Mutations in a minibinder against mouse CD2

The target is the Ig-like V-type domain of the mouse T-cell surface antigen CD2.

Target sequence: RDNETIWGVLGHGITLNIPNFQMTDDIDEVRWVRRGTLVAEFKRKKPPFLISETYEVLANGSLKIKKPMMRNDSGTYNVMVYGTNGMTRLEKDLDVRIL

Starting binder sequence: MTSVKLTPAQARALRRNGPGLVLGLARDRLGAPDATPAALDLAIRALEEVLDPDNDDPDIAYLFDPRVDENGEPRFSFSRVPADR

Backbone model:
């Protein structure tokens, strides 16, 4: 499966954009997962839910990593996008590398 | 169509009992009439990628998403999530 590479800088935050994606009203959920664990989510019909102060899903679906990046933060981040009809609209792996 | 939230004990039971239990969950949540052997295999593999069989932490749960894409292909996934999610 194709992975898009995102380059981060050691000690700085980073924003991971979803490739070829535009947030629309028919998107129900954006879920970001790292090593099998949910790190951030947007869900259209759910009250605000704080998973971690480290991560935030932006209005466009992108993942903001607010902490300084460390070498252990490299690797694969998975994003899943679900439509209001319950279907998977997009699933991507992003390969994050630290300069 | 909604995700299924499982305790660690339920996720281990799902893994132990294999395709039959996954098929039941998929039928209940997908609204789709059929779970193929390939779809069941994908679900088991997805669970095995995230399940820690020795972890009984009451503060985690496993979220099963028995979804299909616009082409009708299974996109089953499991994620570890906070239990209070």
């Amino acid at each position: 499966r194709d992975n898009e590479t995102i380059w981060g800088v050691l000690g700085h935050g980073i924003t991971l954009n979803i490739p070829n994606f535009q947030m629309t009203d028919d998107i129900d959920e954006v879920r970001w997962v790292r090593r099998g664990t949910l790190v951030a989510e947007f869900k259209r019909k759910k009250p605000p839910f704080l998973i971690s102060e480290t991560y935030e899903v932006l209005a466009n679906g992108s993942l903001k990593i607010k902490k300084p990046m460390m070498r252990n933060d490299s690797g694969t981040y998975n994003v899943m996008v679900y439509g209001t009809n319950g279907m998977t609209r997009l699933e991507k792996d992003l390969d994050v590398r630290i300069l | 169509m909604t995700s299924v939230k499982l305790t660690p004990a339920q996720a281990r039971a799902l893994r132990r009992n294999g395709p039959g239990l996954v098929l039941g969950l998929a039928r209940d949540r997908l609204g789709a009439p059929d779970a193929t052997p390939a779809a069941l295999d994908l679900a088991i593999r997805a669970l095995e990628e995230v399940l820690d069989p020795d972890n009984d932490d009451p503060d985690i749960a496993y979220l099963f998403d028995p979804r299909v894409d616009e082409n009708g292909e299974p996109r089953f996934s499991f994620s570890r999530v906070p239990a209070d999610r």

All structures and effects on binding are computed estimates, and none has been tested by experiment.

Variant 1. Mutating the binder's aspartate 65 to leucine and arginine 75 to leucine is predicted to impair binding severely. In the parent, here the starting design, Asp65 on strand 2 forms a salt bridge with target Arg31 and packs against target Tyr82, while loop residue Arg75 rests on target Thr88. The variant has no reliable pose, possibly because leucine cannot pair with a charge.

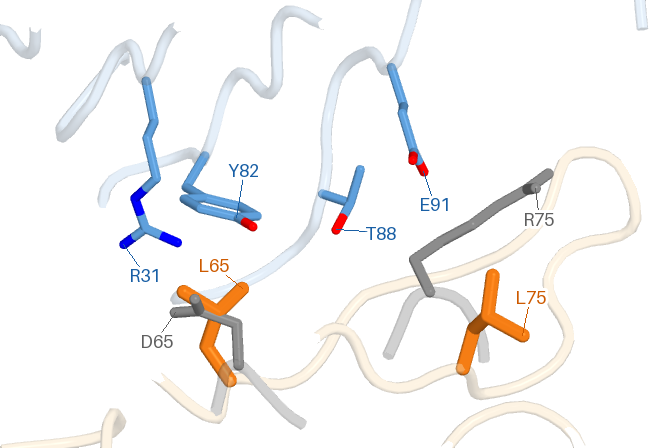
Aspartate 65 and arginine 75 to leucine, overlaid on the parent's pose near target Arg31, Tyr82 and Thr88, with old side chains gray, new ones orange and target residues blue. Each close-up shows one of several predicted models, with close polar atoms joined by dashes; a bond that most other predictions lack is treated as absent in the text.

Variant 2. With arginine 67 to lysine and arginine 80 to leucine, the binder underperforms badly in silico. The parent's loop residue Arg67 pairs with target Glu29, packs on target Tyr82 and hydrogen-bonds to the target's Gly86 backbone. Its Arg80, on strand 3, hydrogen-bonds along target residues Arg35 to Leu38. No dependable pose remains, and either mutation could be responsible.

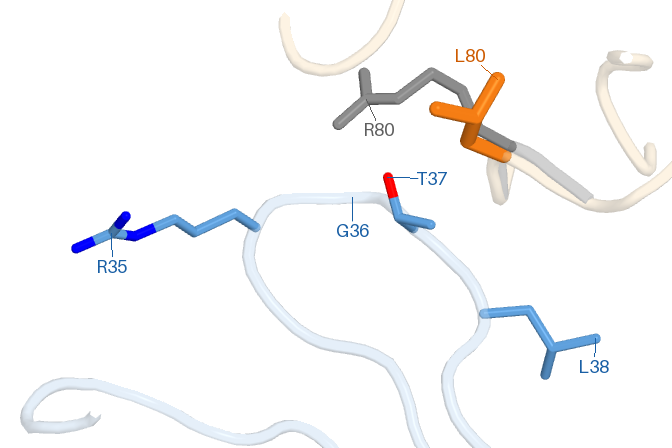
Arginine 80 to leucine, overlaid on the parent's pose beside target Arg35, Gly36, Thr37 and Leu38.

Variant 3. Serine 77 to proline with proline 82 to methionine is predicted to diminish binding sharply. On the parent's strand 3, Ser77 only grazes the target and Pro82 packs against target Phe49. The variant cannot be placed with confidence. Proline lacks a backbone amide hydrogen and may disrupt the strand at 77, though the methionine could also matter.

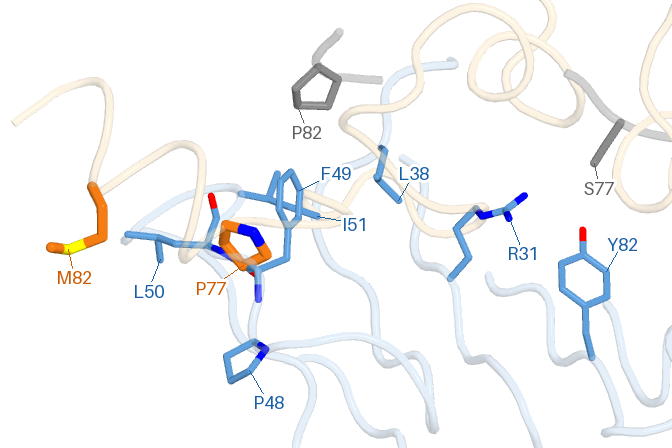
Serine 77 to proline and proline 82 to methionine, overlaid on the parent's pose near target Arg31, Phe49 and Tyr82.

Variant 4. Combining aspartate 65 to glutamate with glutamate 70 to leucine gives a binder predicted to bind far more weakly. Its pose is uncertain. Glutamate keeps the charge that faces target Arg31 but lengthens its reach, while leucine removes the acid through which the binder's loop pairs with target Arg89.

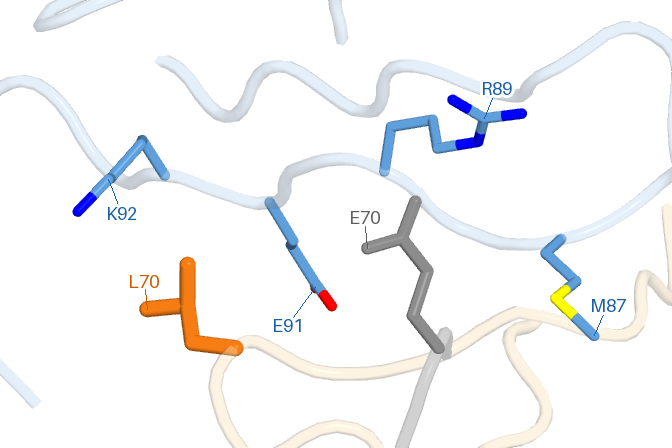
Glutamate 70 to leucine, overlaid on the parent's pose near target Met87, Arg89 and Glu91.

Variant 5. Aspartate 65 to glutamate, now with serine 77 to tryptophan, underperforms the parent by a wide margin in silico. Again no credible pose emerges. Tryptophan may crowd target Arg31, Met80 and Tyr82, which the serine only brushes, so the glutamate's own effect stays unresolved.

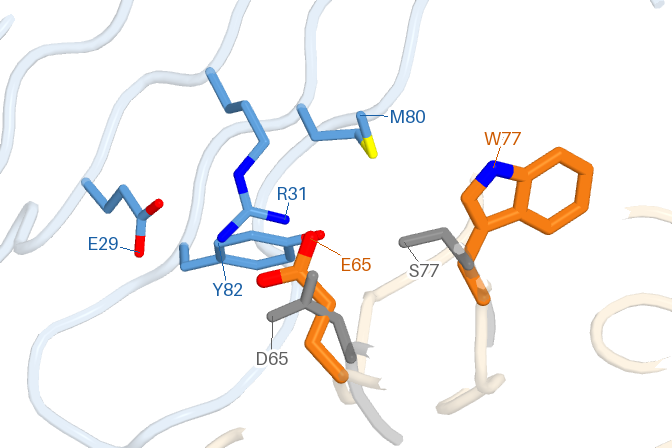
Aspartate 65 to glutamate and serine 77 to tryptophan, overlaid on the parent's pose near target Arg31, Met80 and Tyr82.

Variant 6. Aspartate 65 to threonine alone is predicted to impair binding greatly. This single change leaves the binder without a reliable pose. Threonine is small and polar but neutral, which suggests that the salt bridge to target Arg31 helps anchor the interface.

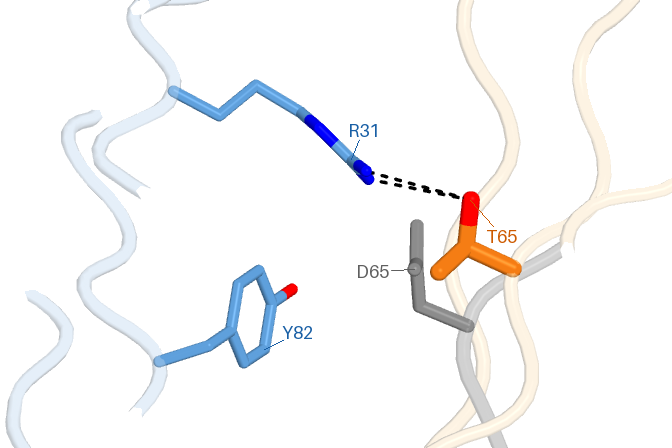
Aspartate 65 to threonine beside target Arg31 and Tyr82.

Variant 7. Valine 50 to serine plus aspartate 65 to histidine is predicted to diminish binding steeply. The parent's Val50, on helix 3, packs against target Gly36. The variant's placement is uncertain, and losing the acid opposite target Arg31 could account for that without any effect of the serine.

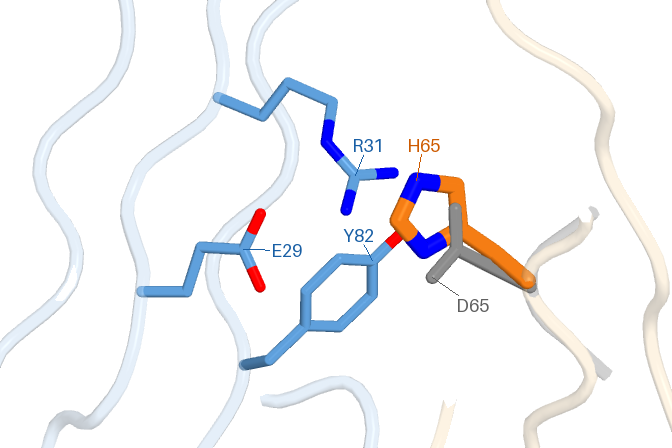
Aspartate 65 to histidine, overlaid on the parent's pose near target Glu29, Arg31 and Tyr82.

Variant 8. Serine 79 to valine is predicted to improve binding. The serine on strand 3 makes only glancing contact, whereas valine packs against target Val33, Thr37 and Leu38. Its branched, nonpolar side chain probably suits both the strand and this largely hydrophobic patch. Elsewhere, binder Val68 gains packing on target Met87, and binder Arg85 gains packing on target Leu38 but loses its salt bridge to target Glu29. This variant becomes the parent.

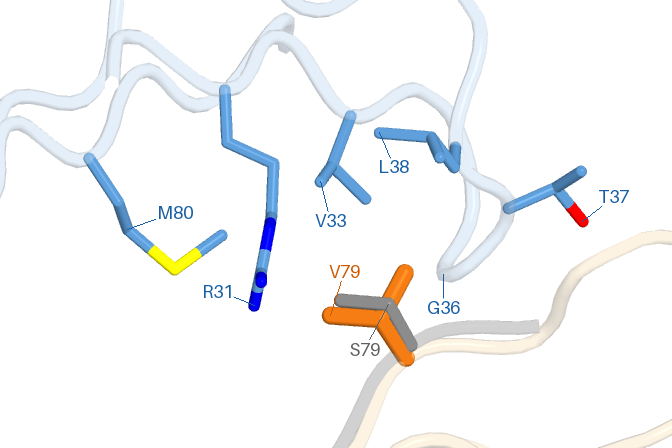
Serine 79 to valine among target Val33, Thr37 and Leu38.

Variant 9. With arginine 80 to glutamate and arginine 85 to glutamine, the binder is predicted to bind much more weakly. No trustworthy pose is found. Glutamate cannot donate the side-chain hydrogen bonds that Arg80 can offer the target around Arg35 and Thr37, and glutamine gives up the salt bridge from the binder's terminal residue to target Glu41. Their effects cannot be separated.

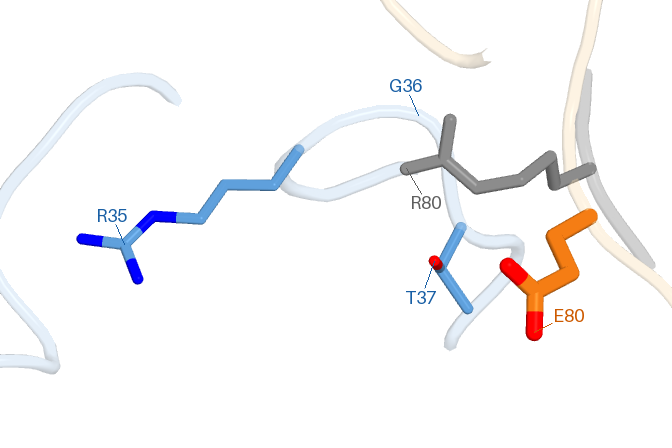
Arginine 80 to glutamate beside target Arg35, Gly36 and Thr37.

Variant 10. Leucine 25 to arginine with arginine 85 to tyrosine outperforms the parent in silico. Position 25, on helix 2, has no lasting target contact either way. Binder Arg85 pairs with target Glu41 but sits near the like charge of target Arg31. Tyrosine sheds that repulsion, keeps the packing on target Leu38 and Phe49, and hydrogen-bonds to target Glu41 and Lys43. Binder Asp84 also gains packing on target Phe49. Tyrosine is the likelier contributor, though it is not tested alone. Both mutations carry forward.

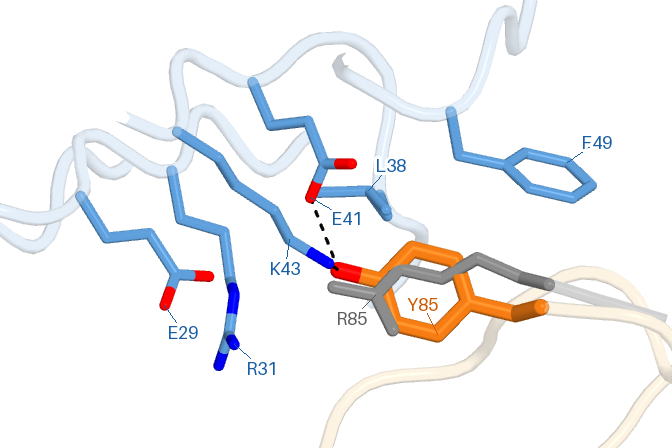
Arginine 85 to tyrosine near target Arg31, Leu38, Glu41, Lys43 and Phe49.

Variant 11. Proline 82 to tryptophan is predicted to impair binding heavily. The parent's proline lies against target Phe49 and Ile51, while the variant has no dependable pose. Since the methionine variant also fares poorly, the site may need proline's compact, rigid ring more than extra hydrophobic surface.

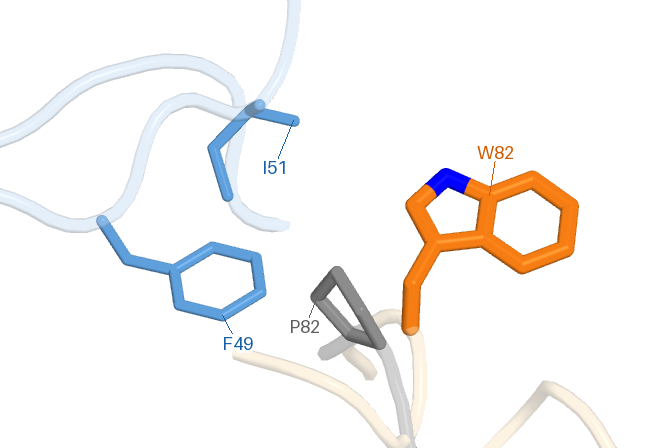
Proline 82 to tryptophan, overlaid on the parent's pose beside target Phe49 and Ile51.

Variant 12. The pairing of aspartate 69 to alanine and serine 77 to leucine falls far short of the parent in silico. Binder loop residue Asp69 only skims target Met87 and Thr88, and Ser77 is similarly marginal, so lost contacts hardly explain why the pose becomes uncertain. Crowding by leucine or a change in loop shape is possible.

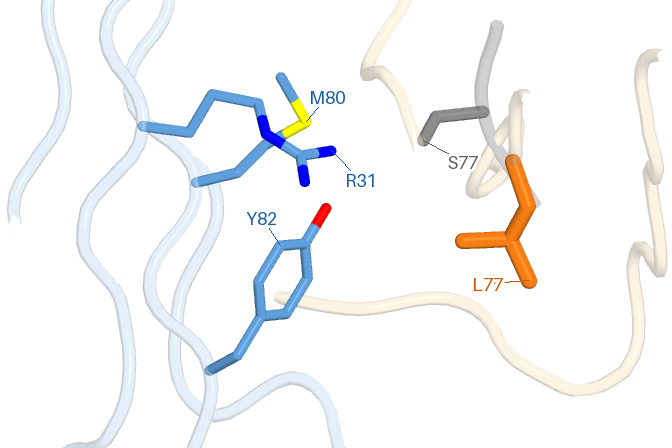
Serine 77 to leucine, overlaid on the parent's pose near target Arg31, Met80 and Tyr82.

Variant 13. Arginine 29 to leucine together with valine 68 to arginine is predicted to boost binding. Binder position 29, on helix 2, makes no persistent target contact, and loop position 68 keeps the same backbone hydrogen bonding to target Thr88. The contacts do not explain the gain. Both mutations enter the parent.

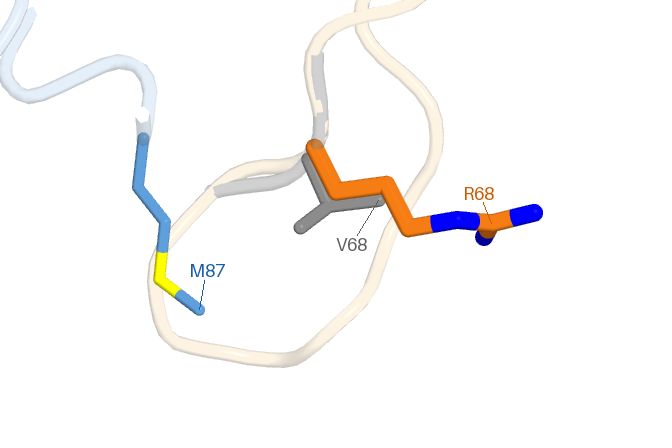
Valine 68 to arginine beside target Met87.

Variant 14. Glutamate 70 to methionine is predicted to diminish binding substantially. Methionine packs on target Thr88 and Arg89 but cannot keep the salt bridge to the latter, and binder Arg67 loses its hydrogen bond to the target's Gly86 backbone. Nonpolar packing appears a poor substitute for the charge pair.

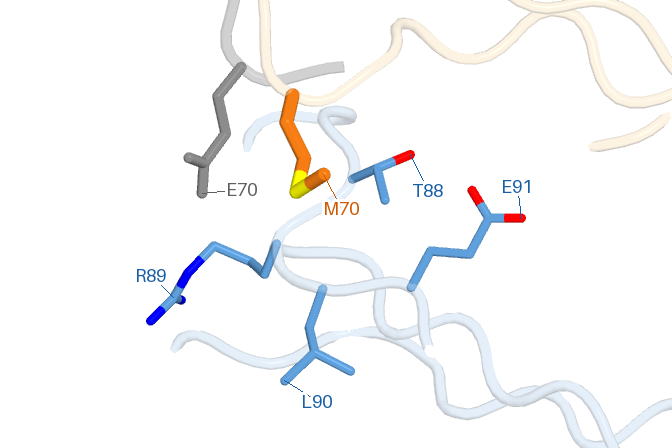
Glutamate 70 to methionine near target Thr88 and Arg89, with the parent overlaid on the variant's pose.

Variant 15. Serine 77 to threonine leaves predicted binding essentially unchanged. The added methyl group turns a glancing touch into packing on target Met80, without evident benefit. A small polar residue seems to be tolerated here, and the parent keeps its serine.

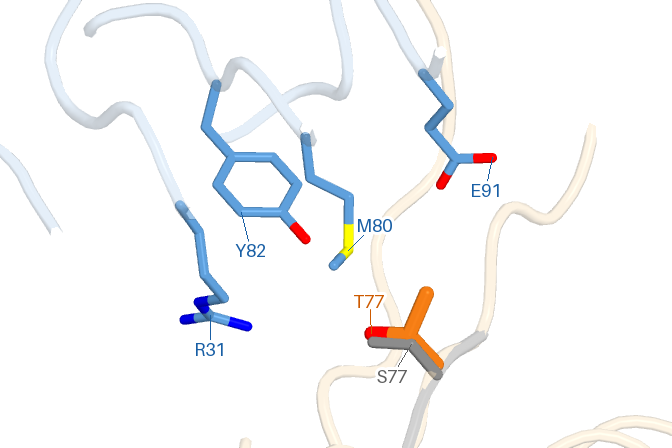
Serine 77 to threonine near target Arg31, Met80 and Tyr82.

Variant 16. A binder carrying arginine 67 to leucine and valine 79 to threonine is predicted to bind far more weakly. Leucine still packs on target Tyr82 but loses the bonds to target Glu29 and Gly86. Threonine retains contact with target Val33 and Leu38, though not Thr37, and brings a hydroxyl to a mostly nonpolar patch. A new salt bridge from binder Arg75 to target Glu91 evidently does not compensate.

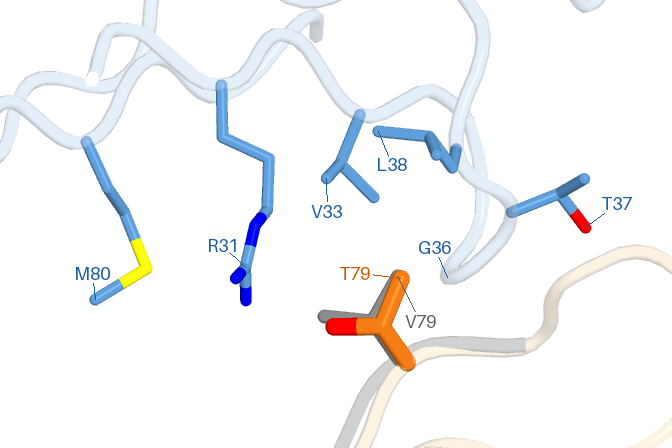
Valine 79 to threonine among target Val33, Thr37 and Leu38.

Variant 17. Aspartate 69 to proline with glutamate 70 to serine underperforms markedly in silico. Position 69 stays peripheral, while serine forfeits the salt bridge to target Arg89, a plausible cause given variant 14. Binder Arg67 loses its bond to target Gly86, and binder Arg75 trades packing on target Thr88 for pairing with target Glu91. Added backbone bonding from binder Arg68 to target Thr88 appears insufficient.

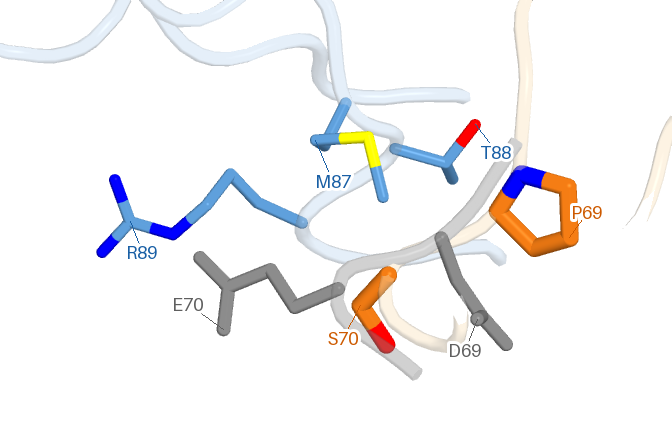
Aspartate 69 to proline and glutamate 70 to serine near target Met87, Thr88 and Arg89.

Variant 18. Alanine 38 to glutamate and arginine 68 to proline are together predicted to impair binding. Binder position 38, on helix 3, has no stable target contact. Proline keeps and adds to the backbone bonding with target Thr88, and binder Asp65 gains packing on target Tyr82. Binder Arg67 now packs on target Gly86 and bonds to target Thr88, but loses its hydrogen bond to Gly86. The loop may be shifting, though these mixed changes give no clear explanation.

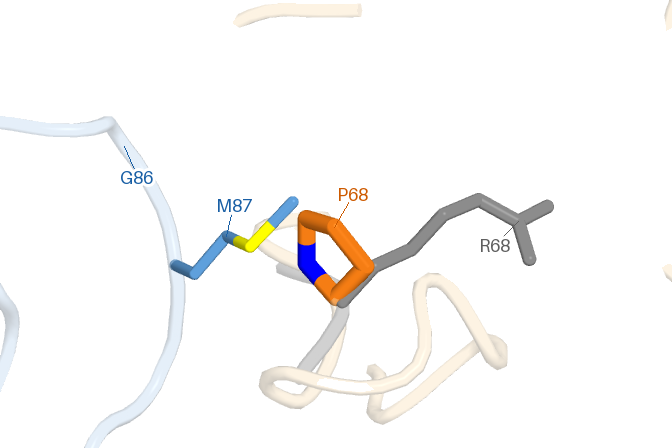
Arginine 68 to proline beside target Gly86 and Met87.

Variant 19. Arginine 67 to tryptophan with arginine 75 to threonine is predicted to diminish binding strongly. Tryptophan packs on target Tyr82 and Gly86 but loses the salt bridge to target Glu29 and the hydrogen bond to Gly86. The shorter threonine scarcely reaches target Thr88, although binder Arg68 adds backbone bonding there. As in variant 16, packing at 67 may not replace arginine's polar contacts.

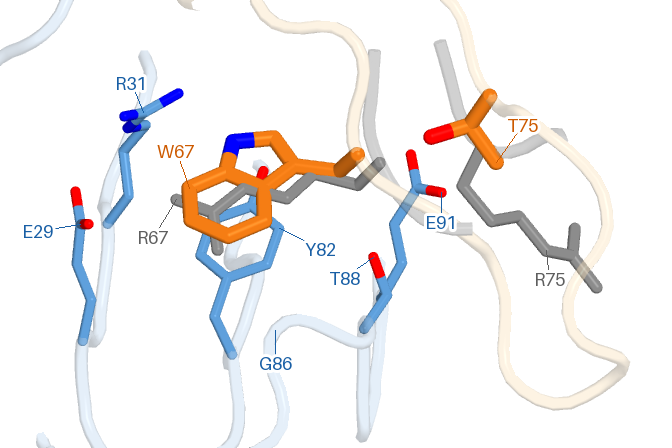
Arginine 67 to tryptophan and arginine 75 to threonine near target Glu29, Tyr82, Gly86 and Thr88.

The best design is variant 13, which has a confidently modeled interface and far outperforms the start in silico. It carries leucine 25 to arginine, arginine 29 to leucine, valine 68 to arginine, serine 79 to valine and arginine 85 to tyrosine.

Final binder sequence: MTSVKLTPAQARALRRNGPGLVLGRARDLLGAPDATPAALDLAIRALEEVLDPDNDDPDIAYLFDPRRDENGEPRFSFVRVPADY

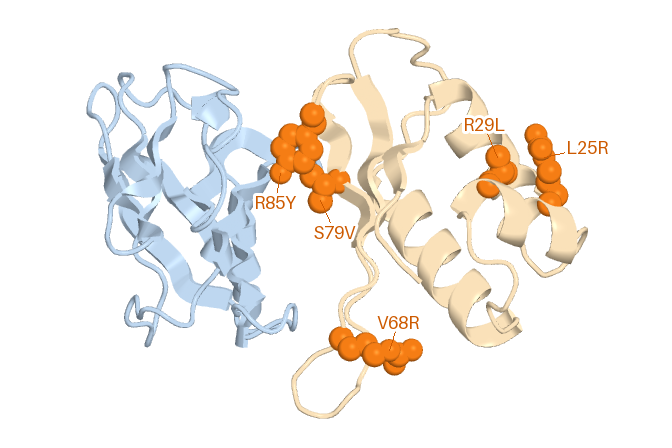
The whole final complex, with the target pale blue, the binder pale orange and side chains that differ from the start as orange spheres.

For this target, the predictions favor a binder with matched charges: aspartate at 65 for target Arg31, glutamate at 70 for target Arg89 and, on evidence from paired mutations only, arginine at 67 for target Glu29 and Gly86. They also favor valine at 79 against target Val33, Thr37 and Leu38, compact proline at 82 against target Phe49, and probably tyrosine at 85, combining ring packing with hydrogen bonds to target Glu41 and Lys43. Backbone bonding from binder positions 68 and 80 to target Thr88, Gly36 and Leu38 appears worth preserving, as do the binder's Arg75 and Arg80 side chains. The predictions disfavor removing the acids at 65 and 70, adding bulk at 82 and, less certainly, placing large residues or proline at 77.